Client: The target is nuclear transport factor 2 from Penicillium: MADFKEIAQNFVTYYYTNFDADRTKLAMLYREESNLTFQEADVQGAAAIMEKITTLGFNQVRHEITSIDTQPTPAGGLIVTVIGGLITDGEERPQNFYQTFHLVPEANGGFWVANDMFRLTFPIA

The starting nanobody is: QVQLQESGGGLVQAGGSLRLSCAASGRTDGLNVMAWFRQTPGKEREFVAAIVLSNGYTLYADSVKGRLTISRGNAKNTVSLQMNVLKPDDTAVYYCAAYGVESRLFFAYWGQGTQVTVSS

Backbone model:
């Protein structure tokens, strides 16, 4: 029961390290049933998700993680919410973001991403 | 199944250096990222550094930039953490982690940890 926070930390490290280094490596985490919300766009399926991620219009990004919140789900999965800063090439100021993953387990103990919601946030006065 | 073994921990005076190593063995074909975390008693594990095994891309926690360096070792699926200018606040158990995807599923593994103690 205590391992879900460690699973979330491991996943977040893997996800953003690969996203920043070579985001094409993330393709195998998504399936036909997977859904991504990226800002205002909703896409479904591994191919559409990877097309969206790889065509974002910036080459270099760095994610800086501020916090990770995690809860187990009744079906044995995890909801993982990440809050942090995103730095793109040519920008000096980080942009605040949050991203929420739903990790679904399989019998062998591995996980895939069923839901993924990403949003850059802006300060509200 | 993947097993991780850390080594290189110990006692060192403030300002000193240590080099930690971690080797992954077993079914390592799917491993893509290796990382170091650390934990002091009563606190959660905190991220230290990660490296992509295929191309050497690195990521560091802000608190360790410039002092700690992760690199790939000479042997396949081996990483090290060079720790310079150590401070008492660096005292912790250091854990190696390894991650990858196999059969379209994410898997993660931890080592047992190695103690680093920095004395004043």
């Amino acid at each position: 029961m205590a391992d879900f926070k460690e699973i979330a930390q491991n996943f977040v490290t893997y996800y953003y390290t690969n996203f920043d280094a070579d985001r094409t490596k993330l393709a195998m985490l998504y399936r036909e049933e997977s859904n991504l919300t990226f800002q205002e766009a909703d896409v479904q399926g591994a191919a559409a998700i990877m097309e969206k991620i790889t065509t974002l219009g910036f080459n270099q990004v760095r994610h800086e993680i501020t916090s990770i919140d995690t809860q187990p789900t009744p079906a044995g999965g995890l909801i993982v919410t990440v809050i942090g800063g995103l730095i793109t090439d040519g920008e000096e100021r980080p942009q605040n973001f949050y991203q929420t993953f739903h990790l679904v387990p399989e019998a062998n103990g591995g996980f895939w991403v069923a839901n993924d919601m990403f949003r850059l946030t802006f300060p509200i006065a | 199944q993947v097993q991780l073994q850390e080594s290189g921990g110990g006692l060192v005076q403030a300002g000193g250096s240590l080099r930690l190593s971690c080797a992954a063995s077993g079914r390592t074909d799917g491993l893509n990222v290796m990382a170091w975390f650390r934990q002091t008693p009563g606190k959660e594990r905190e991220f230290v550094a990660a490296i992509v095994l295929s191309n050497g891309y690195t990521l560091y926690a802000d608190s360790v930039k410039g002092r700690l360096t992760i690199s790939r070792g000479n042997a396949k699926n081996t990483v090290s953490l060079q720790m310079n200018v150590l401070k008492p606040d660096d005292t912790a158990v250091y854990y190696c982690a390894a991650y990858g995807v196999e059969s379209r599923l994410f898997f993660a593994y931890w080592g047992q940890g190695t103690q680093v103690t920095v004395s004043s």

Consultant: The structures and binding outcomes here are all predictions, with no affinity measurements behind them.

Client: Numbering each chain sequentially, what does Y99F/F107Y in the binder's CDR3 do?

Consultant: Predicted binding is reduced. Position 99 loses its hydroxyl and its hydrogen bond to target N10, along with packing against target Y14. Binder F107 lies against the target's N108, G109 and G110, whereas tyrosine finds no stable contact. The starting design remains the incumbent.

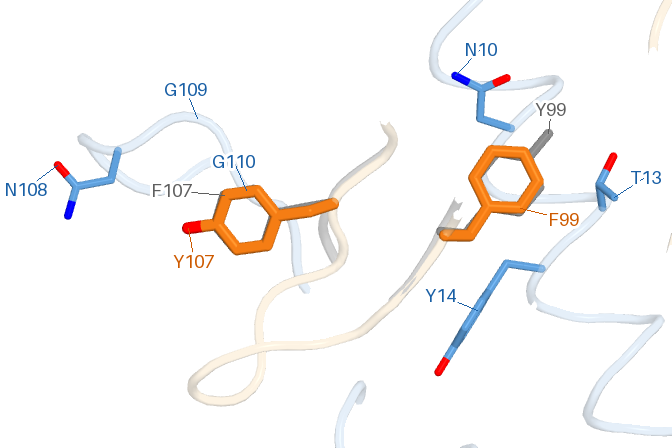
Y99F/F107Y near target N10, Y14 and N108 to G110, with old side chains gray, new ones orange and target residues blue. Each close-up shows one of several predicted models, with close polar atoms joined by dashes; some don't hold up in repeat predictions, and the text doesn't count them.

Client: What about A50Y/F106Y?

Consultant: This mutant is far less likely to bind, by the model, and cannot be placed reliably. In the incumbent, CDR2's A50 grazes target T13 and T17, while F106 nestles against target N10, F11 and Y14. Either site may lack room for a larger side chain.

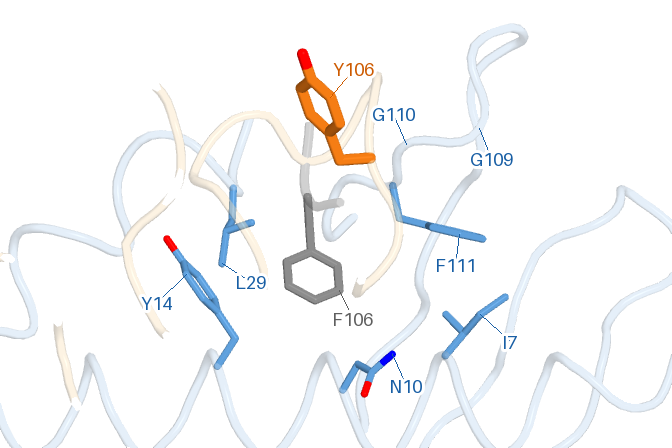
F106Y overlaid on the earlier pose, near target N10, Y14 and F111.

Client: And V52T/Y99F?

Consultant: Predicted binding is improved, making this the incumbent. CDR2's T52 brushes target T17, N18 and A21, as valine does. F99 gives up the hydrogen bond but keeps its ring against target N10, T13 and Y14. Elsewhere, binder D62 no longer sits near the like-charged target E64, though nothing clearly explains the gain. The result does suggest that F107Y is the liability in the first mutant.

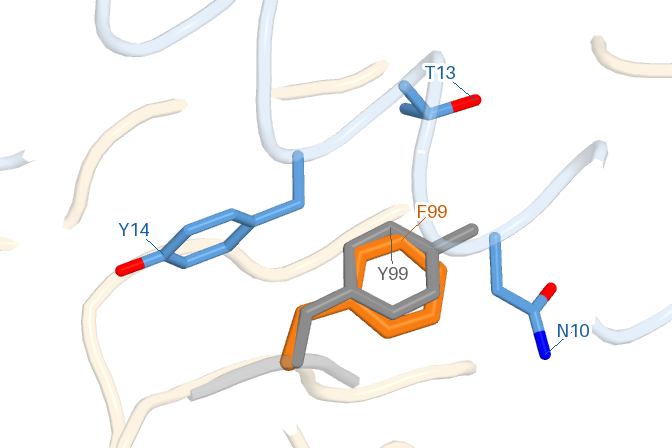
Y99F beside target N10, T13 and Y14.

Client: How does R104K/F106M fare on that background?

Consultant: Predicted binding is greatly reduced. Binder R104 rests on target M28 and hydrogen-bonds to the target's Y30 backbone; lysine only skims M28. M106 keeps the ring's packing partners but loses the backbone hydrogen bond to target F111. Both losses plausibly loosen CDR3.

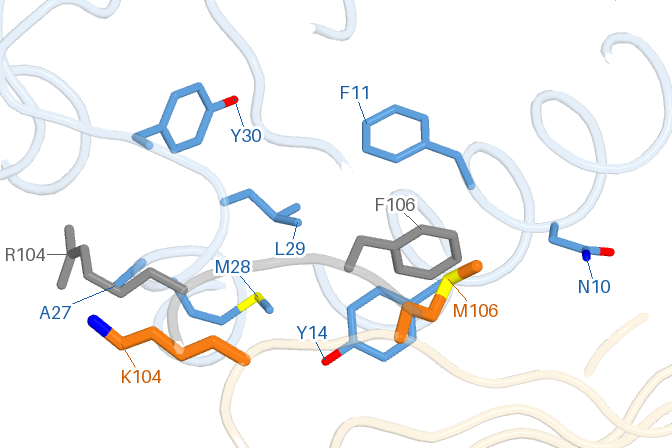
R104K/F106M with target N10, F11, Y14, M28 and Y30.

Client: What happens with R104G/F106Y?

Consultant: The model makes binding much less likely. Glycine gives up the bond to target Y30, while Y106 adds hydrogen bonds to the backbone of target N10 and F11. Burying a hydroxyl among these largely nonpolar neighbors may cost more than those bonds repay.

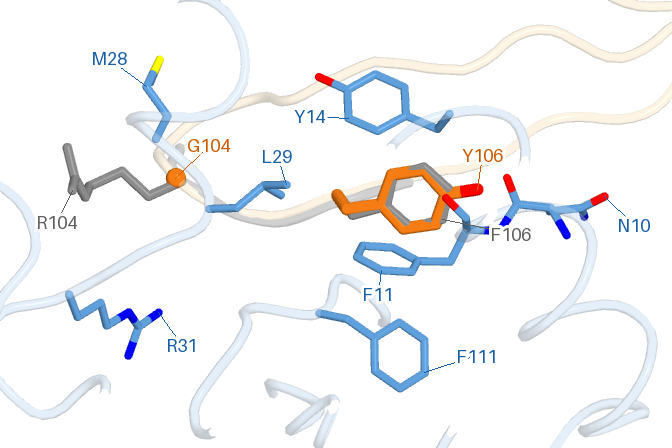
R104G/F106Y with target N10, F11, M28 and F111.

Client: And R104E/A108E?

Consultant: Predicted binding is sharply reduced, with no dependable structure. In the incumbent, R104 donates a hydrogen bond to target Y30 and A108 touches target N10. Glutamate cannot be that donor, and the added negative charges might be repelled by target E6 and E106.

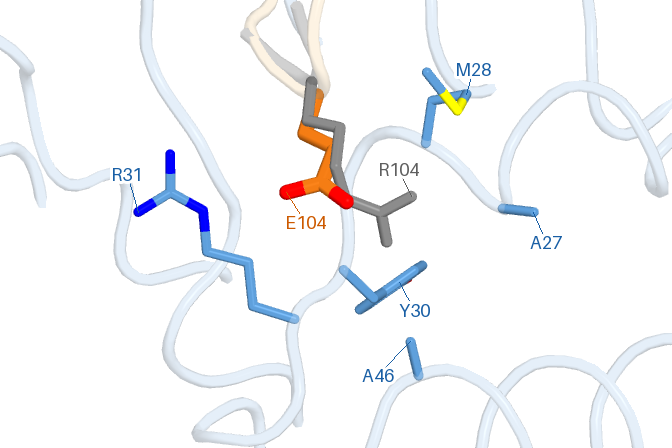
R104E near target M28, Y30 and R31.

Client: What about R104G/A108Y at the same positions?

Consultant: This mutant is more likely to bind, by the model, and becomes the incumbent. Where alanine reaches only target N10, Y108 covers target E6, I7 and N10 and hydrogen-bonds to E6. G104 makes just glancing contacts, and two framework salt bridges disappear. The tyrosine plausibly outweighs these losses. Since glycine is acceptable here, F106Y looks like the problem in R104G/F106Y.

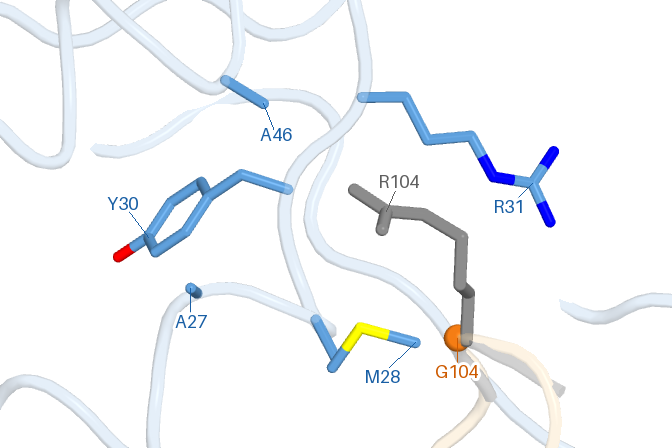
R104G near target M28, Y30 and R31.

Client: What does L105N/F106Y do?

Consultant: It greatly reduces predicted binding. Binder L105 sits against target E106, G110, F111 and W112. Asparagine gains a hydrogen bond to target R31 but abandons both aromatic residues, probably a poor trade. Y106 again brings a hydroxyl and here loses its packing against target N10.

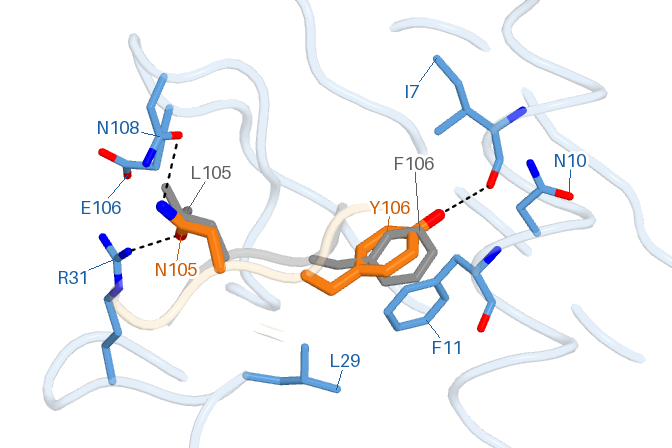
L105N/F106Y with target N10, F11, R31 and E106.

Client: And A50K/Y57A, in CDR2?

Consultant: Binding becomes far less likely, and the model settles on no trustworthy arrangement. Alanine removes the ring that lies on target D20 and A21, while lysine may force a long, charged side chain into limited space beside target T13 and T17.

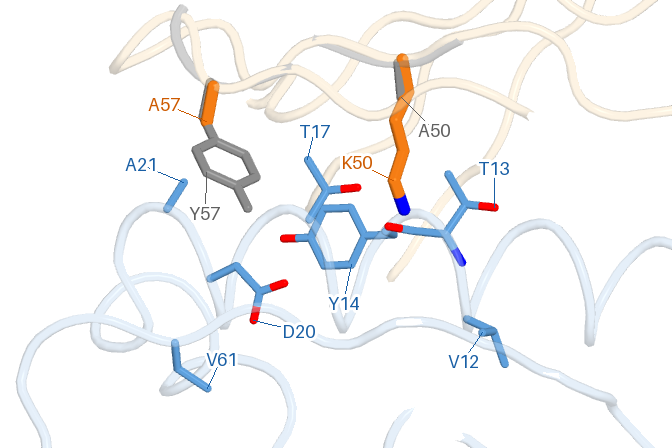
A50K/Y57A overlaid on the earlier pose, near target T13, T17, D20 and A21.

Client: How about N32V/Y108F?

Consultant: Predicted binding is reduced. Both replacements preserve packing but remove hydrogen bonds: those from CDR1's N32 to target Y14 and N18, and that from Y108 to target E6. These polar groups seem useful, although their contributions cannot be separated.

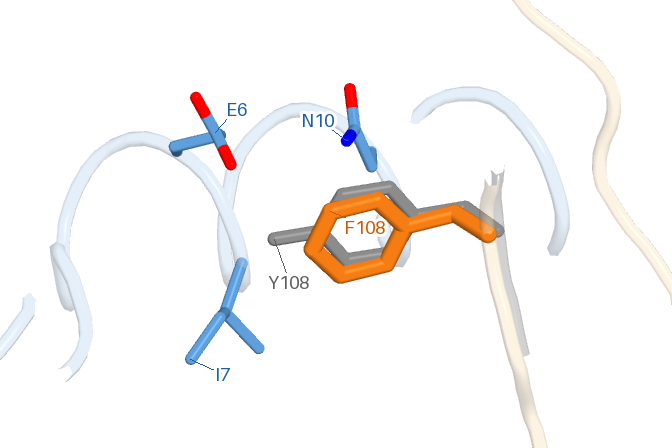
Y108F beside target E6, I7 and N10.

Client: What comes of G104P/F107Q?

Consultant: A large drop in predicted binding, without a reliable pose to inspect. Proline may restrict CDR3 where glycine passes lightly over target M28 and W112, and glutamine removes the flat ring lying along target N108 to G110.

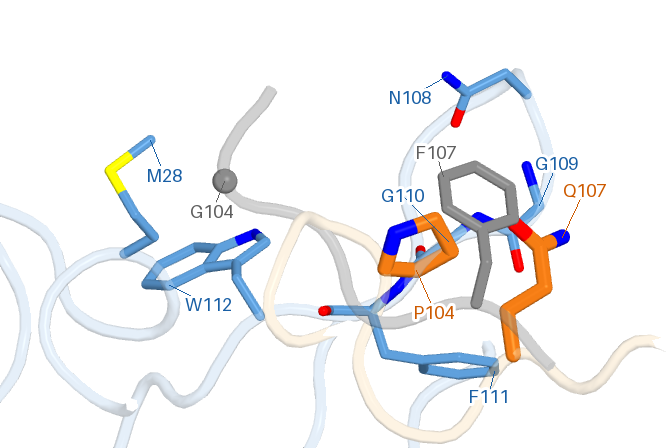
G104P/F107Q overlaid on the earlier pose, near target M28 and N108 to W112.

Client: And S54Q/F106L?

Consultant: By the model, this mutant is much less likely to bind. In CDR2, Q54 turns serine's faint contact with target K25 into a hydrogen bond. L106 retains the backbone bond to target F111 but no longer reaches target N10, so leucine may underfill the ring's space.

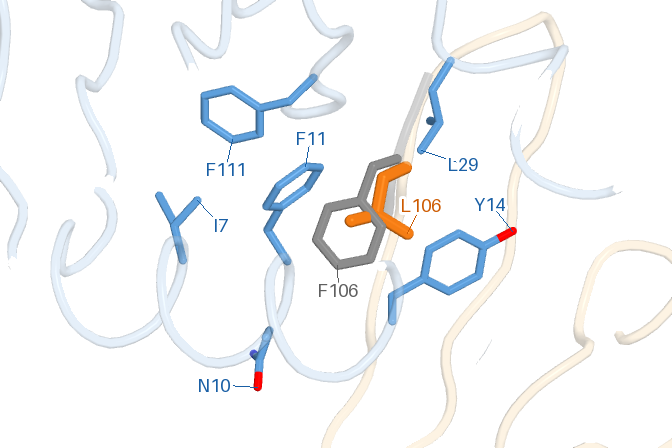
F106L among target N10, F11, Y14 and F111.

Client: What about S54Q/Y108V?

Consultant: Predicted binding is again strongly reduced. The bond to target K25 returns, but V108 touches only target N10, losing E6 and I7. Binder W110 also loses its hydrogen bond to target E6. Valine seems too short, though S54Q, present in both mutants, could share the blame.

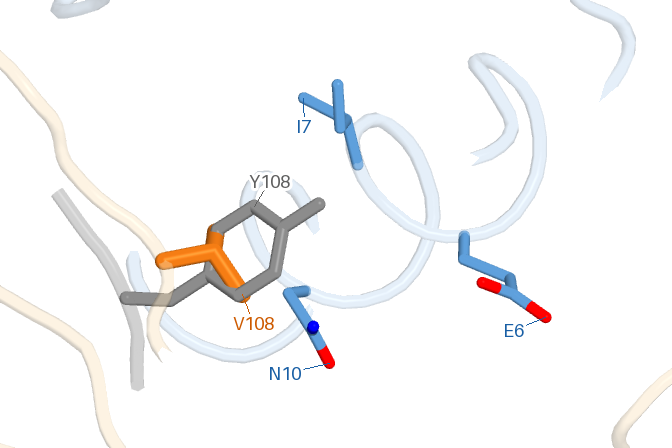
Y108V beside target E6, I7 and N10.

Client: How does Y57K/F106Y do?

Consultant: It is far less likely to bind, by the model. K57 keeps contact with target A21 but loses D20, despite their opposite charges. Y106 bonds to the backbone of target N10 and F11, while binder F107 loses target G109 and binder Y108 loses target E6. The hydroxyl may be displacing its CDR3 neighbors.

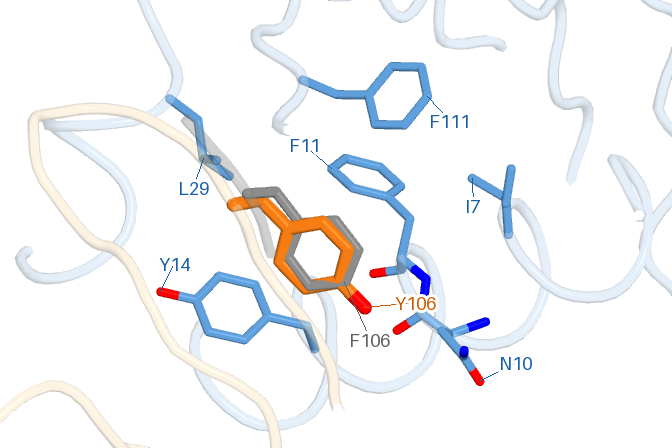
F106Y among target N10, F11, Y14 and F111.

Client: And G104R/L105P?

Consultant: Predicted binding falls steeply. The restored arginine does not recover its bond to target Y30, and proline loses leucine's contact with target G110. Binder V101 also leaves target Y14 and L29, suggesting a distorted CDR3.

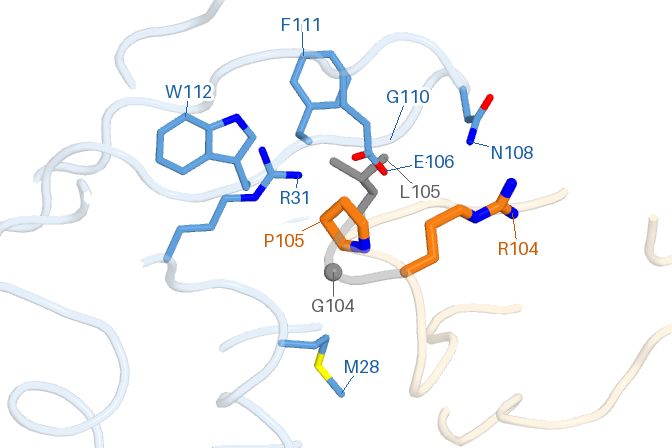
G104R/L105P with target M28, E106, G110 and W112.

Client: What does V33M/F99Y give?

Consultant: Improved predicted binding, and a new incumbent. In CDR1, the longer M33 adds target T13 to valine's contacts with Y14 and T17. Y99 gives up target T13 but regains the hydrogen bond to target N10. The replacements may complement each other, even though binder N32 loses its bond to target N18.

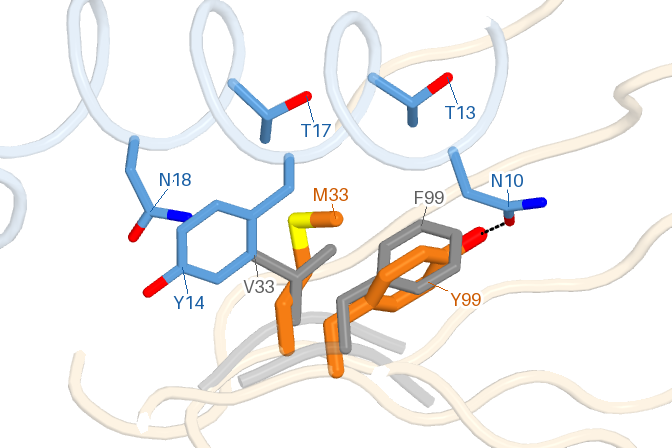
V33M/F99Y with target N10, T13, Y14 and T17.

Client: And Y99T/L105N?

Consultant: Predicted binding is greatly reduced. T99 still touches target N10 but loses the hydrogen bond and the packing against target Y14. N105 again exchanges target F111 and W112 for a bond to R31. Losing contact with these aromatic rings is a likely cause.

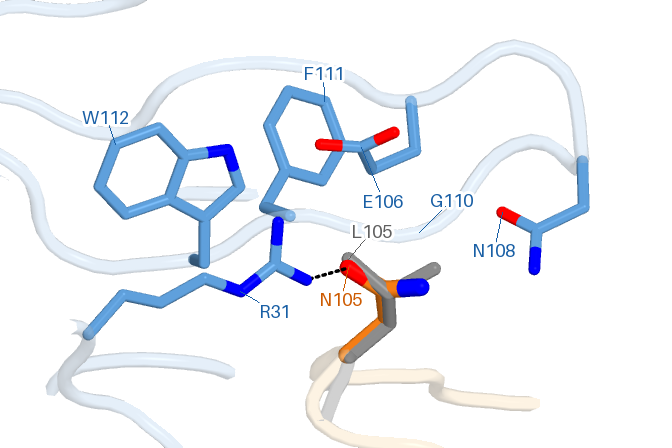
L105N near target R31, E106, F111 and W112.

Client: Which design comes out best overall?

Consultant: The incumbent carrying V33M/V52T/R104G/A108Y, with position 99 back to tyrosine. Its predicted binding is greatly improved over the start, and its interface is modelled with confidence.

Its sequence is: QVQLQESGGGLVQAGGSLRLSCAASGRTDGLNMMAWFRQTPGKEREFVAAITLSNGYTLYADSVKGRLTISRGNAKNTVSLQMNVLKPDDTAVYYCAAYGVESGLFFYYWGQGTQVTVSS

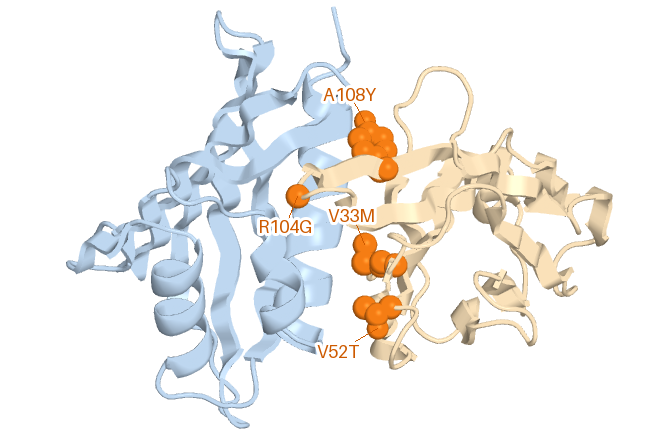
The final complex, with the target pale blue, the binder pale orange and side chains that differ from the start as orange spheres.

Client: So what does this target want from a binder?

Consultant: The predictions favor a largely hydrophobic, aromatic CDR3. That means leucine at 105 against target F111 and W112, phenylalanine at 106 against target N10, F11 and Y14, and phenylalanine at 107 along target N108 to G110. Tyrosine suits 108, where it reaches target E6 and I7, and position 99 takes either tyrosine or phenylalanine. Binder N32, M33 and V101 surround target Y14, binder Y57 covers target D20 and A21, and position 104 can be as small as glycine.

Because the replacements come in pairs, individual blame is inferred. Still, the predictions disfavor a hydroxyl or a missing ring at 106, asparagine at 105, proline at 104 or 105, bulk at 50 and loss of the ring at 57. They tend to reward hydrogen bonds that accompany good packing over those gained at its expense.